Biochemist: The target is an ArsR/SmtB family transcription factor from Bacillaceae: MEQLKEAQLVFKALGEEKRVEIIRIVNAKREICIAELGPLVGMAQSRLSYHMKILLDTEIVRKEKRGTFSFYALNRDVLEAYLLSDTINHLLND

The starting minibinder is: DIDADNERQFRQMLATDPRLRALYDSAPSEISRQLIQGAYEEGVLNGDASVDEMIDFAAERIRASQ

Structure prediction before any mutation:
Amino acid sequence: MEQLKEAQLVFKALGEEKRVEIIRIVNAKREICIAELGPLVGMAQSRLSYHMKILLDTEIVRKEKRGTFSFYALNRDVLEAYLLSDTINHLLND
Amino acid sequence: DIDADNERQFRQMLATDPRLRALYDSAPSEISRQLIQGAYEEGVLNGDASVDEMIDFAAERIRASQ
């Protein structure tokens, strides 16, 4: 049941169109901070933080602090646990 | 509304800090101006960064986006 619950949370995270848009941009930039990401998605920081928390909690995105600011990158390994690589490529690029 | 409060605080800082105002006015695009505001909100308003640190960070990210 715990593995099924983890999968459910990952699929719920991917079920939101705005979160898919976020991970497409994060993947394309390879790494990005919130200040850069907000304008690209057209999203206020409080709403972006909400979506980023979900992506971080599911580990679809990982965070690295560099000085006082944080950078975010795609954790492809999480996606590969549930999706074929071709499917992931379509999700991120198509 | 936290987003409205953040906007107000950023505008107040713009009015009072000549280095921040210079960065903002010299930004090459509206995307870059939004990045500057976002960096202020992300770093300064949450207490992690000084305004000077935020300015240096935003300037570097704008240059890297060329």
């Amino acid at each position: 049941m715990e593995q099924l619950k983890e999968a459910q949370l990952v699929f719920k995270a991917l079920g939101e169109e705005k979160r898919v848009e976020i991970i497409r941009i994060v993947n394309a930039k390879r790494e990005i901070c919130i200040a850069e990401l907000g304008p690209l998605v057209g999203m206020a920081q409080s709403r972006l933080s909400y979506h980023m928390k979900i992506l971080l909690d599911t580990e679809i995105v990982r965070k690295e602090k560099r000085g006082t600011f944080s950078f975010y990158a795609l954790n492809r390994d999480v996606l590969e646990a549930y999706l074929l690589s071709d499917t992931i490529n379509h999700l991120l690029n198509d | 509304d936290i987003d409205a409060d953040n906007e107000r605080q950023f505008r107040q800082m713009l009015a009072t800090d000549p280095r921040l105002r210079a960065l903002y006015d010299s930004a090459p695009s509206e995307i870059s101006r939004q990045l500057i505001q976002g960096a202020y909100e992300e770093g300064v308003l949450n207490g992690d960064a000084s305004v000077d640190e935020m300015i240096d960070f935003a300037a570097e990210r704008i240059r890297a986006s060329q």

Structural biologist: All structures and binding effects here are computed, not measured.

Biochemist: Binder D3 hydrogen-bonds to target S46, L35 rests on target A35 and E36, and loop residue A49 on target T68 and F69. Would D3E+L35I+A49N strengthen binding?

Structural biologist: No, predicted binding weakens sharply, and no reliable pose emerges. Three contact sites change together, so none can be singled out.

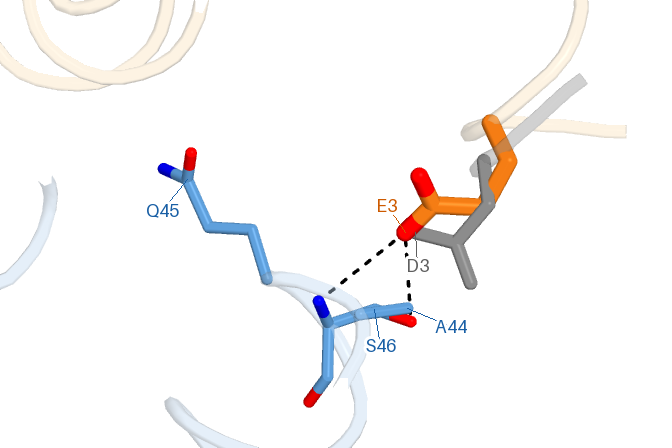
D3E near target A44, Q45 and S46, with the old side chain gray, the new one orange and target residues blue. In every panel, a dashed line is a polar contact in that particular model; some don't hold up in repeat predictions, and the text doesn't count them.

Biochemist: Binder D48 grazes target K65 and T68, while R61, in helix 4, lies against target F71 and salt-bridges target E36. Is D48E+R61N a gain or a loss?

Structural biologist: A large predicted loss, without a trustworthy pose. Short, neutral asparagine cannot replace the salt bridge, which is the likelier cause.

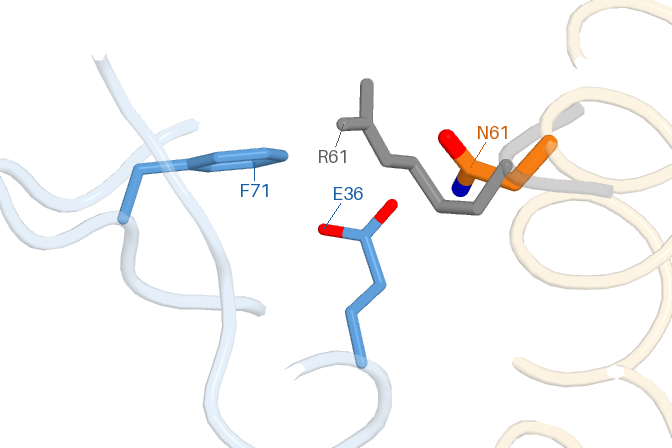
R61N laid onto the baseline pose, near target E36 and F71.

Biochemist: Binder F57 sits against target C33, F69 and F71. Does D48H+F57Y, which also alters that loop aspartate, compromise recognition?

Structural biologist: Yes, severely; the model finds no dependable placement. A hydroxyl may suit this nonpolar patch poorly, though the histidine could contribute.

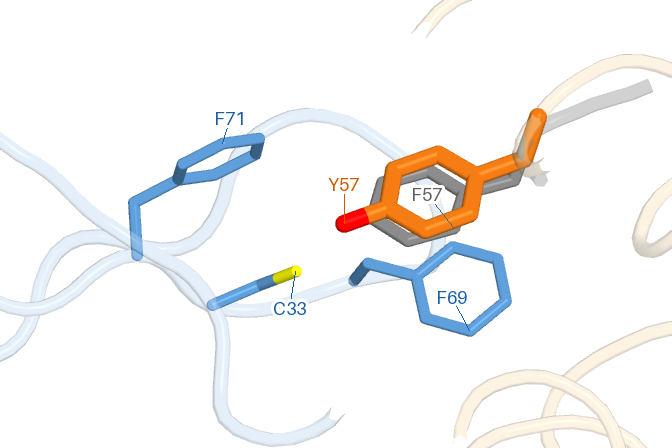
F57Y near target C33, F69 and F71.

Biochemist: In binder helix 1, I2 brushes target S46, D3's partner. Does I2L+D3F tighten or loosen the modelled complex?

Structural biologist: It loosens it greatly, leaving the pose uncertain. Phenylalanine cannot make aspartate's hydrogen bonds, a plausible explanation.

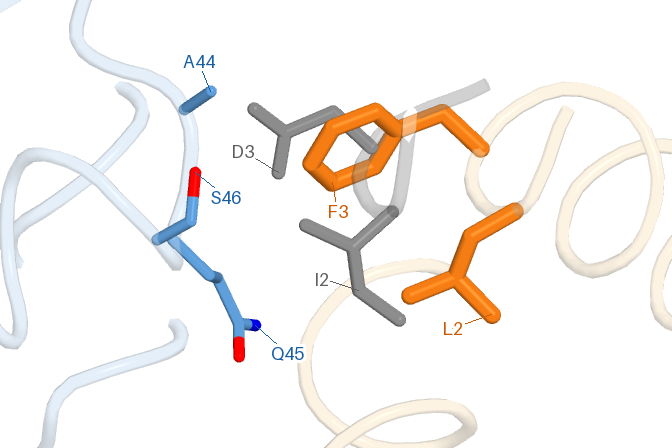
I2L+D3F near target A44, Q45 and S46.

Biochemist: In binder helix 3, E41 skims target Q45, while E42 contacts target F69 and hydrogen-bonds to the target's A35 backbone. Would I2N+E41S+E42L bind more strongly?

Structural biologist: No, predicted binding falls steeply, with no credible pose. I suspect leucine's inability to keep that backbone bond.

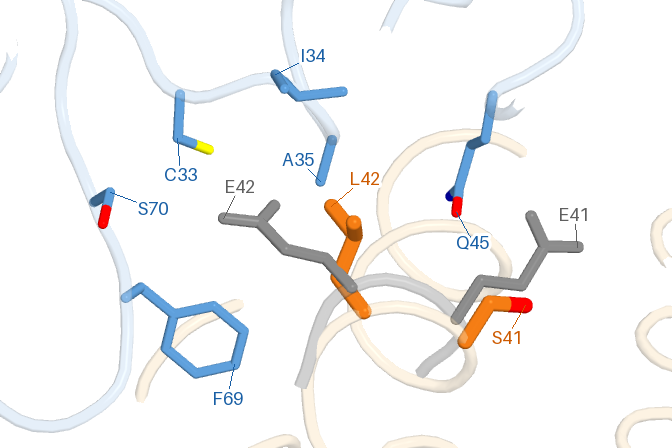
E41S+E42L near target A35, Q45 and F69.

Biochemist: Binder Q12 has no lasting target contact, and L35 rests on target A35 and E36. Is Q12E+L35M a gain or a loss?

Structural biologist: A predicted gain, and it becomes the baseline. M35 keeps both partners, and E12 stays off the interface. Flexible methionine may fit better, but the contacts don't explain the improvement.

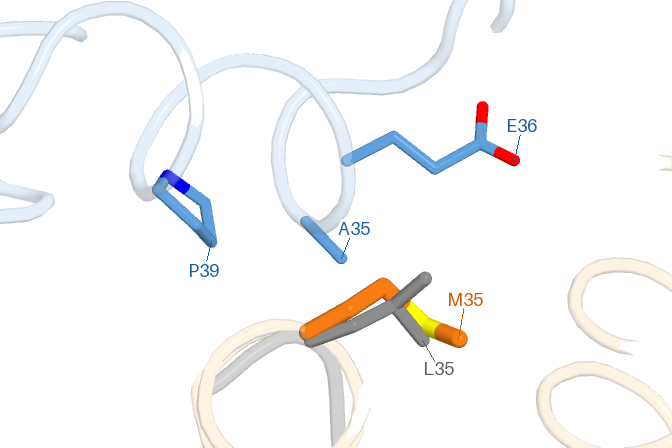
L35M near target A35, E36 and P39.

Biochemist: Binder D3 now touches target A44 as well as S46, and E42 retains its backbone bond. Does D3N+E42V compromise recognition?

Structural biologist: Yes, predicted recognition suffers. N3 only grazes target A44 and S46, while V42 leans on target I34 and Q45. Both positions lose their hydrogen bonds, and nonpolar contact apparently doesn't compensate.

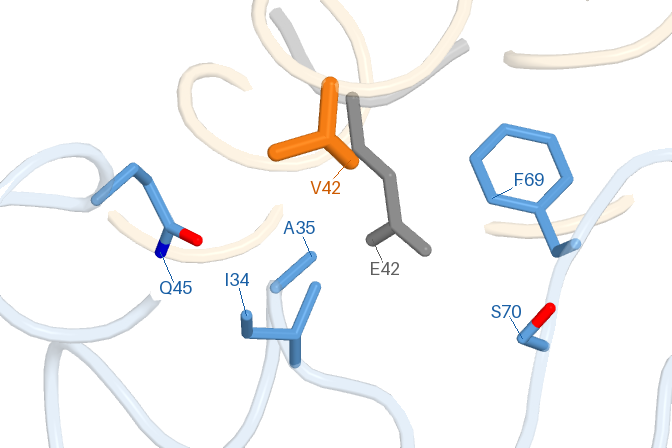
E42V near target I34, A35, Q45 and F69.

Biochemist: Binder E53, in helix 4, hardly reaches target T68. Does E53Y tighten or loosen the modelled complex?

Structural biologist: Neither appreciably, so the baseline stays. The tyrosine meets target T68 and F69, and binder A39 gains contact with that F69, but binder A49 and M54 lose theirs. It looks like an even trade.

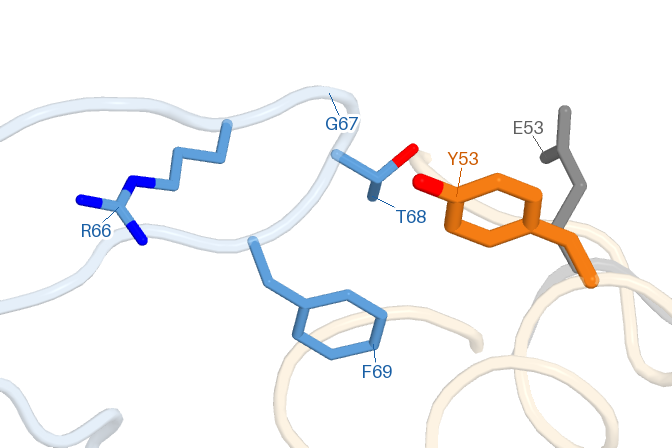
E53Y near target T68 and F69.

Biochemist: Would R61A alone, replacing the binder arginine that contacts target E36 and F71, strengthen binding?

Structural biologist: No, predicted binding drops drastically, and no convincing pose remains. This isolates the arginine: its charge, its reach or both appear essential.

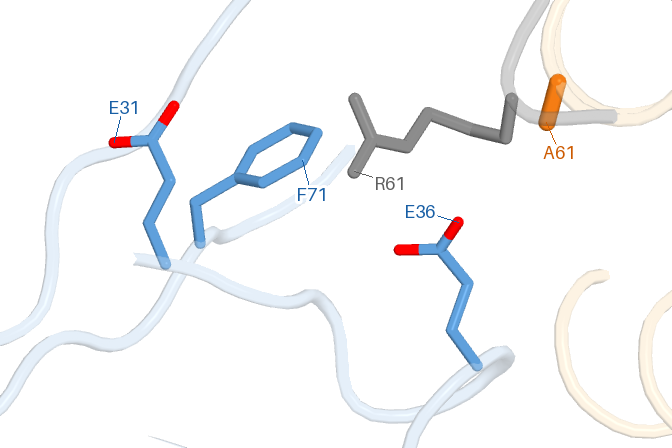
R61A near target E36 and F71.

Biochemist: I2L+E42D alters the binder's light touch on target S46 and shortens the acid bonded to target A35. Gain or loss?

Structural biologist: A predicted loss. L2 has no stable contact, D42 just skims target Q45 and F69, and binder A49 leaves target T68. Aspartate keeps the charge but seems too short for the backbone bond.

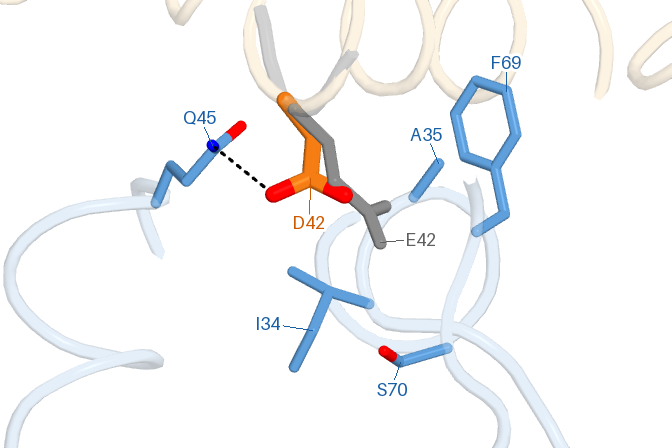
E42D near target A35, Q45 and F69.

Biochemist: Binder E42 and F57 both touch target F69. Does E42M+F57L compromise recognition?

Structural biologist: Yes, badly in the model, which settles on no reliable pose. Methionine lacks the carboxylate and leucine the aromatic ring; either could matter.

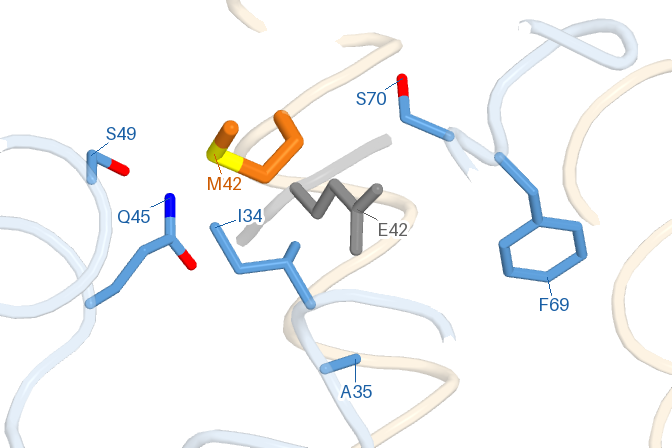
E42M near target I34, A35 and F69.

Biochemist: Binder M54 also rests on target F69, like F57, while E41 skims target Q45. Does E41R+M54R+F57L tighten or loosen the modelled complex?

Structural biologist: It loosens it dramatically, leaving the placement unresolved. Adding charge and removing a ring probably disrupts the nonpolar cluster around target F69.

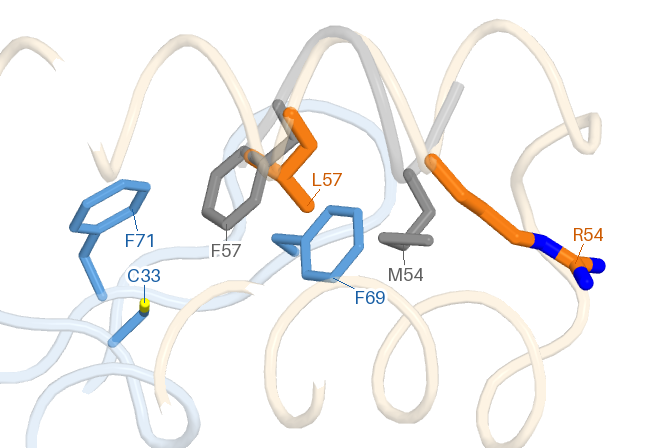
M54R+F57L laid onto the baseline pose, near target C33, F69 and F71.

Biochemist: Binder I31 contacts target P39, and F57 and R61 share target F71. Would I31V+F57Y+R61L strengthen binding?

Structural biologist: No, it is predicted to be far weaker, with no dependable pose. Losing the arginine could suffice, so this says little about the other changes.

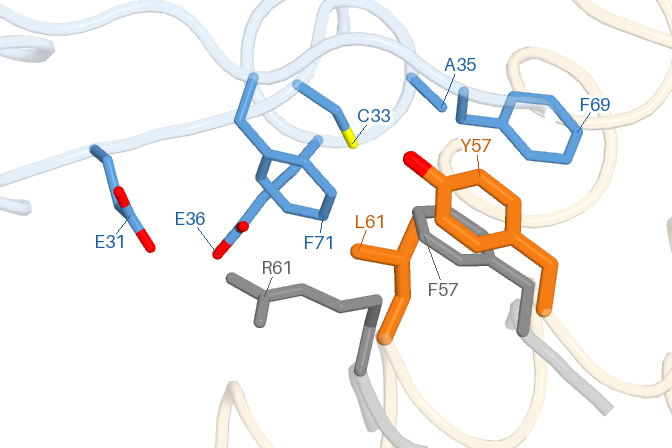
F57Y+R61L near target C33, E36, F69 and F71.

Biochemist: Is E41A, trimming the binder glutamate that skims target Q45, a gain or a loss?

Structural biologist: A predicted gain, carried into the baseline. Alanine still grazes target Q45, and binder D3 now nestles against target S46. Perhaps a small, helix-favoring residue lets this region settle.

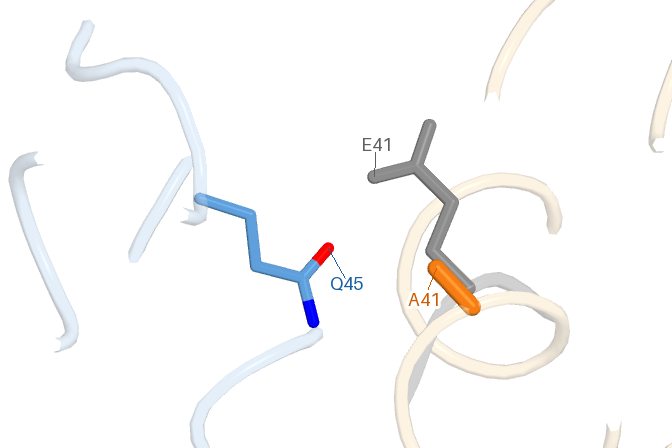
E41A near target Q45.

Biochemist: Binder A39 lightly touches target A35 and F69, and A41 target Q45. Does A39R+A41Q compromise recognition?

Structural biologist: Yes, predicted recognition deteriorates sharply, and the pose is unreliable. Longer side chains may crowd the interface at either position.

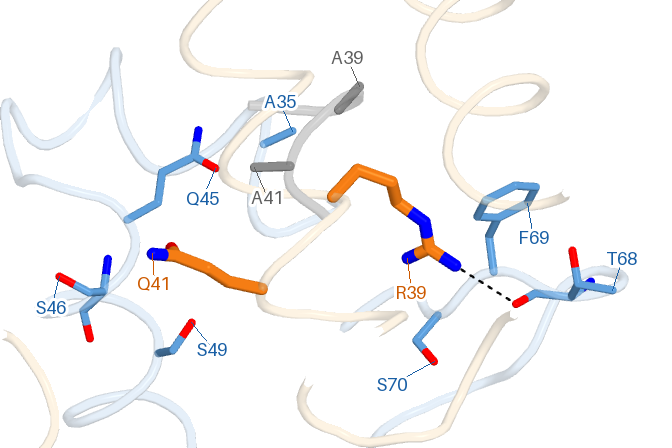
A39R+A41Q near target A35, Q45 and F69.

Biochemist: Does R61I, at the binder's contact with target E36 and F71, tighten or loosen the modelled complex?

Structural biologist: It loosens it greatly, without a credible pose. Nonpolar bulk serves no better than alanine, suggesting that the salt bridge matters.

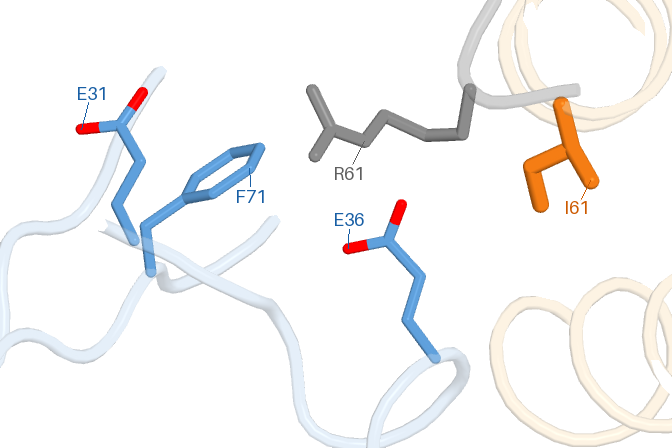
R61I laid onto the baseline pose, near target E36 and F71.

Biochemist: Binder G38, in helix 3, makes a backbone hydrogen bond to target Q45; binder M13 and A64 have no persistent target contacts. Would M13Q+G38W+A64L strengthen binding?

Structural biologist: Yes, predicted binding improves, and all three join the baseline. The tryptophan lies against target I34, A35, G38, P39, A44, Q45 and L48. Binder N6 hydrogen-bonds to target Q45, D3 to that residue's backbone, and E42 gains contact with target I34. Q13 and L64 stay off the interface, so the ring filling a largely nonpolar hollow is the likeliest reason, though it isn't tested alone.

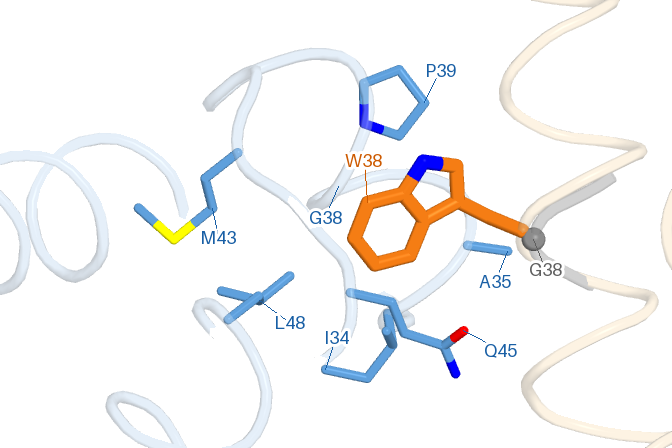
G38W near target I34, A35, G38, P39, Q45 and L48.

Biochemist: Binder E42 contacts target I34, A35 and F69, E53 grazes target T68, and F57 meets target C33, F69 and F71. Is E42D+E53Q+F57W a gain or a loss?

Structural biologist: A predicted loss, so the baseline stays. D42 loses the backbone bond, Q53 has no steady partner, and W57 swaps target F71 for A35. Binder A39 gains target F69, but M54 and A49 leave it, and A49 also leaves target T68. The shorter acid and larger ring may both be responsible.

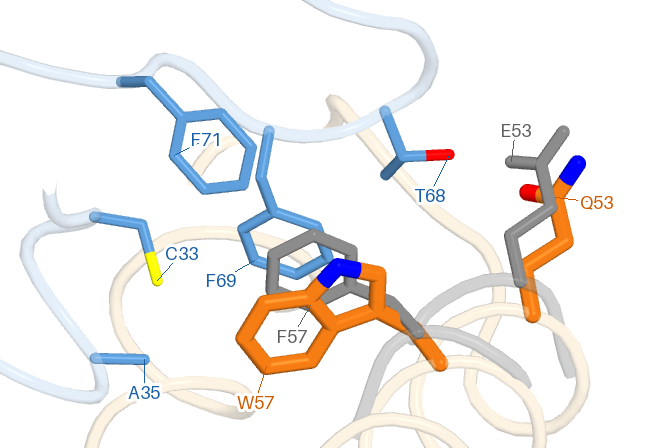
E53Q+F57W near target C33, T68, F69 and F71.

Biochemist: Which design comes out best?

Structural biologist: The one carrying Q12E+M13Q+L35M+G38W+E41A+A64L, predicted to bind far better than the start, with a confidently modelled interface: DIDADNERQFREQLATDPRLRALYDSAPSEISRQMIQWAYAEGVLNGDASVDEMIDFAAERIRLSQ

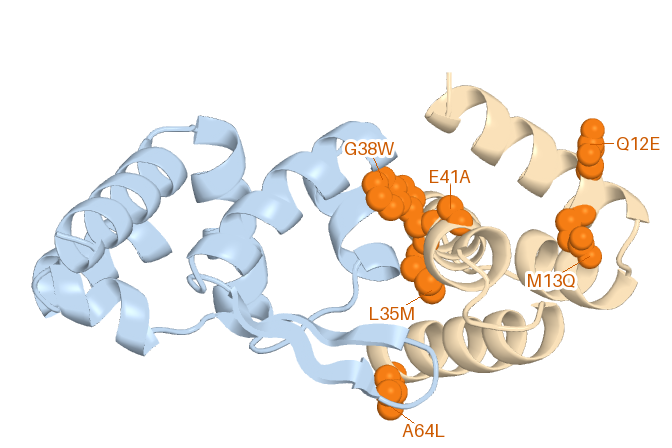
The final complex, with the target pale blue, the binder pale orange and side chains that differ from the start as orange spheres.

Biochemist: What does this target want from a binder?

Structural biologist: The predictions favor a nonpolar core with well-placed polar anchors. On the binder, that means tryptophan at 38 beside target I34, P39 and L48, methionine at 35 on target A35 and E36, and I31 and Q34 on target P39. Binder A49, M54 and F57 surround target F69.

The clearest anchor is binder R61, paired with target E36. The predictions also favor glutamate at 42, long enough to reach the target's A35 backbone, D3 and N6 hydrogen-bonding around target Q45 and S46, and alanine at 41.

Above all, they argue against replacing binder R61. Mutants that replace D3, E42 or F57, even with similar residues, or enlarge A39 and A41 also fare worse, although that evidence comes from combined changes.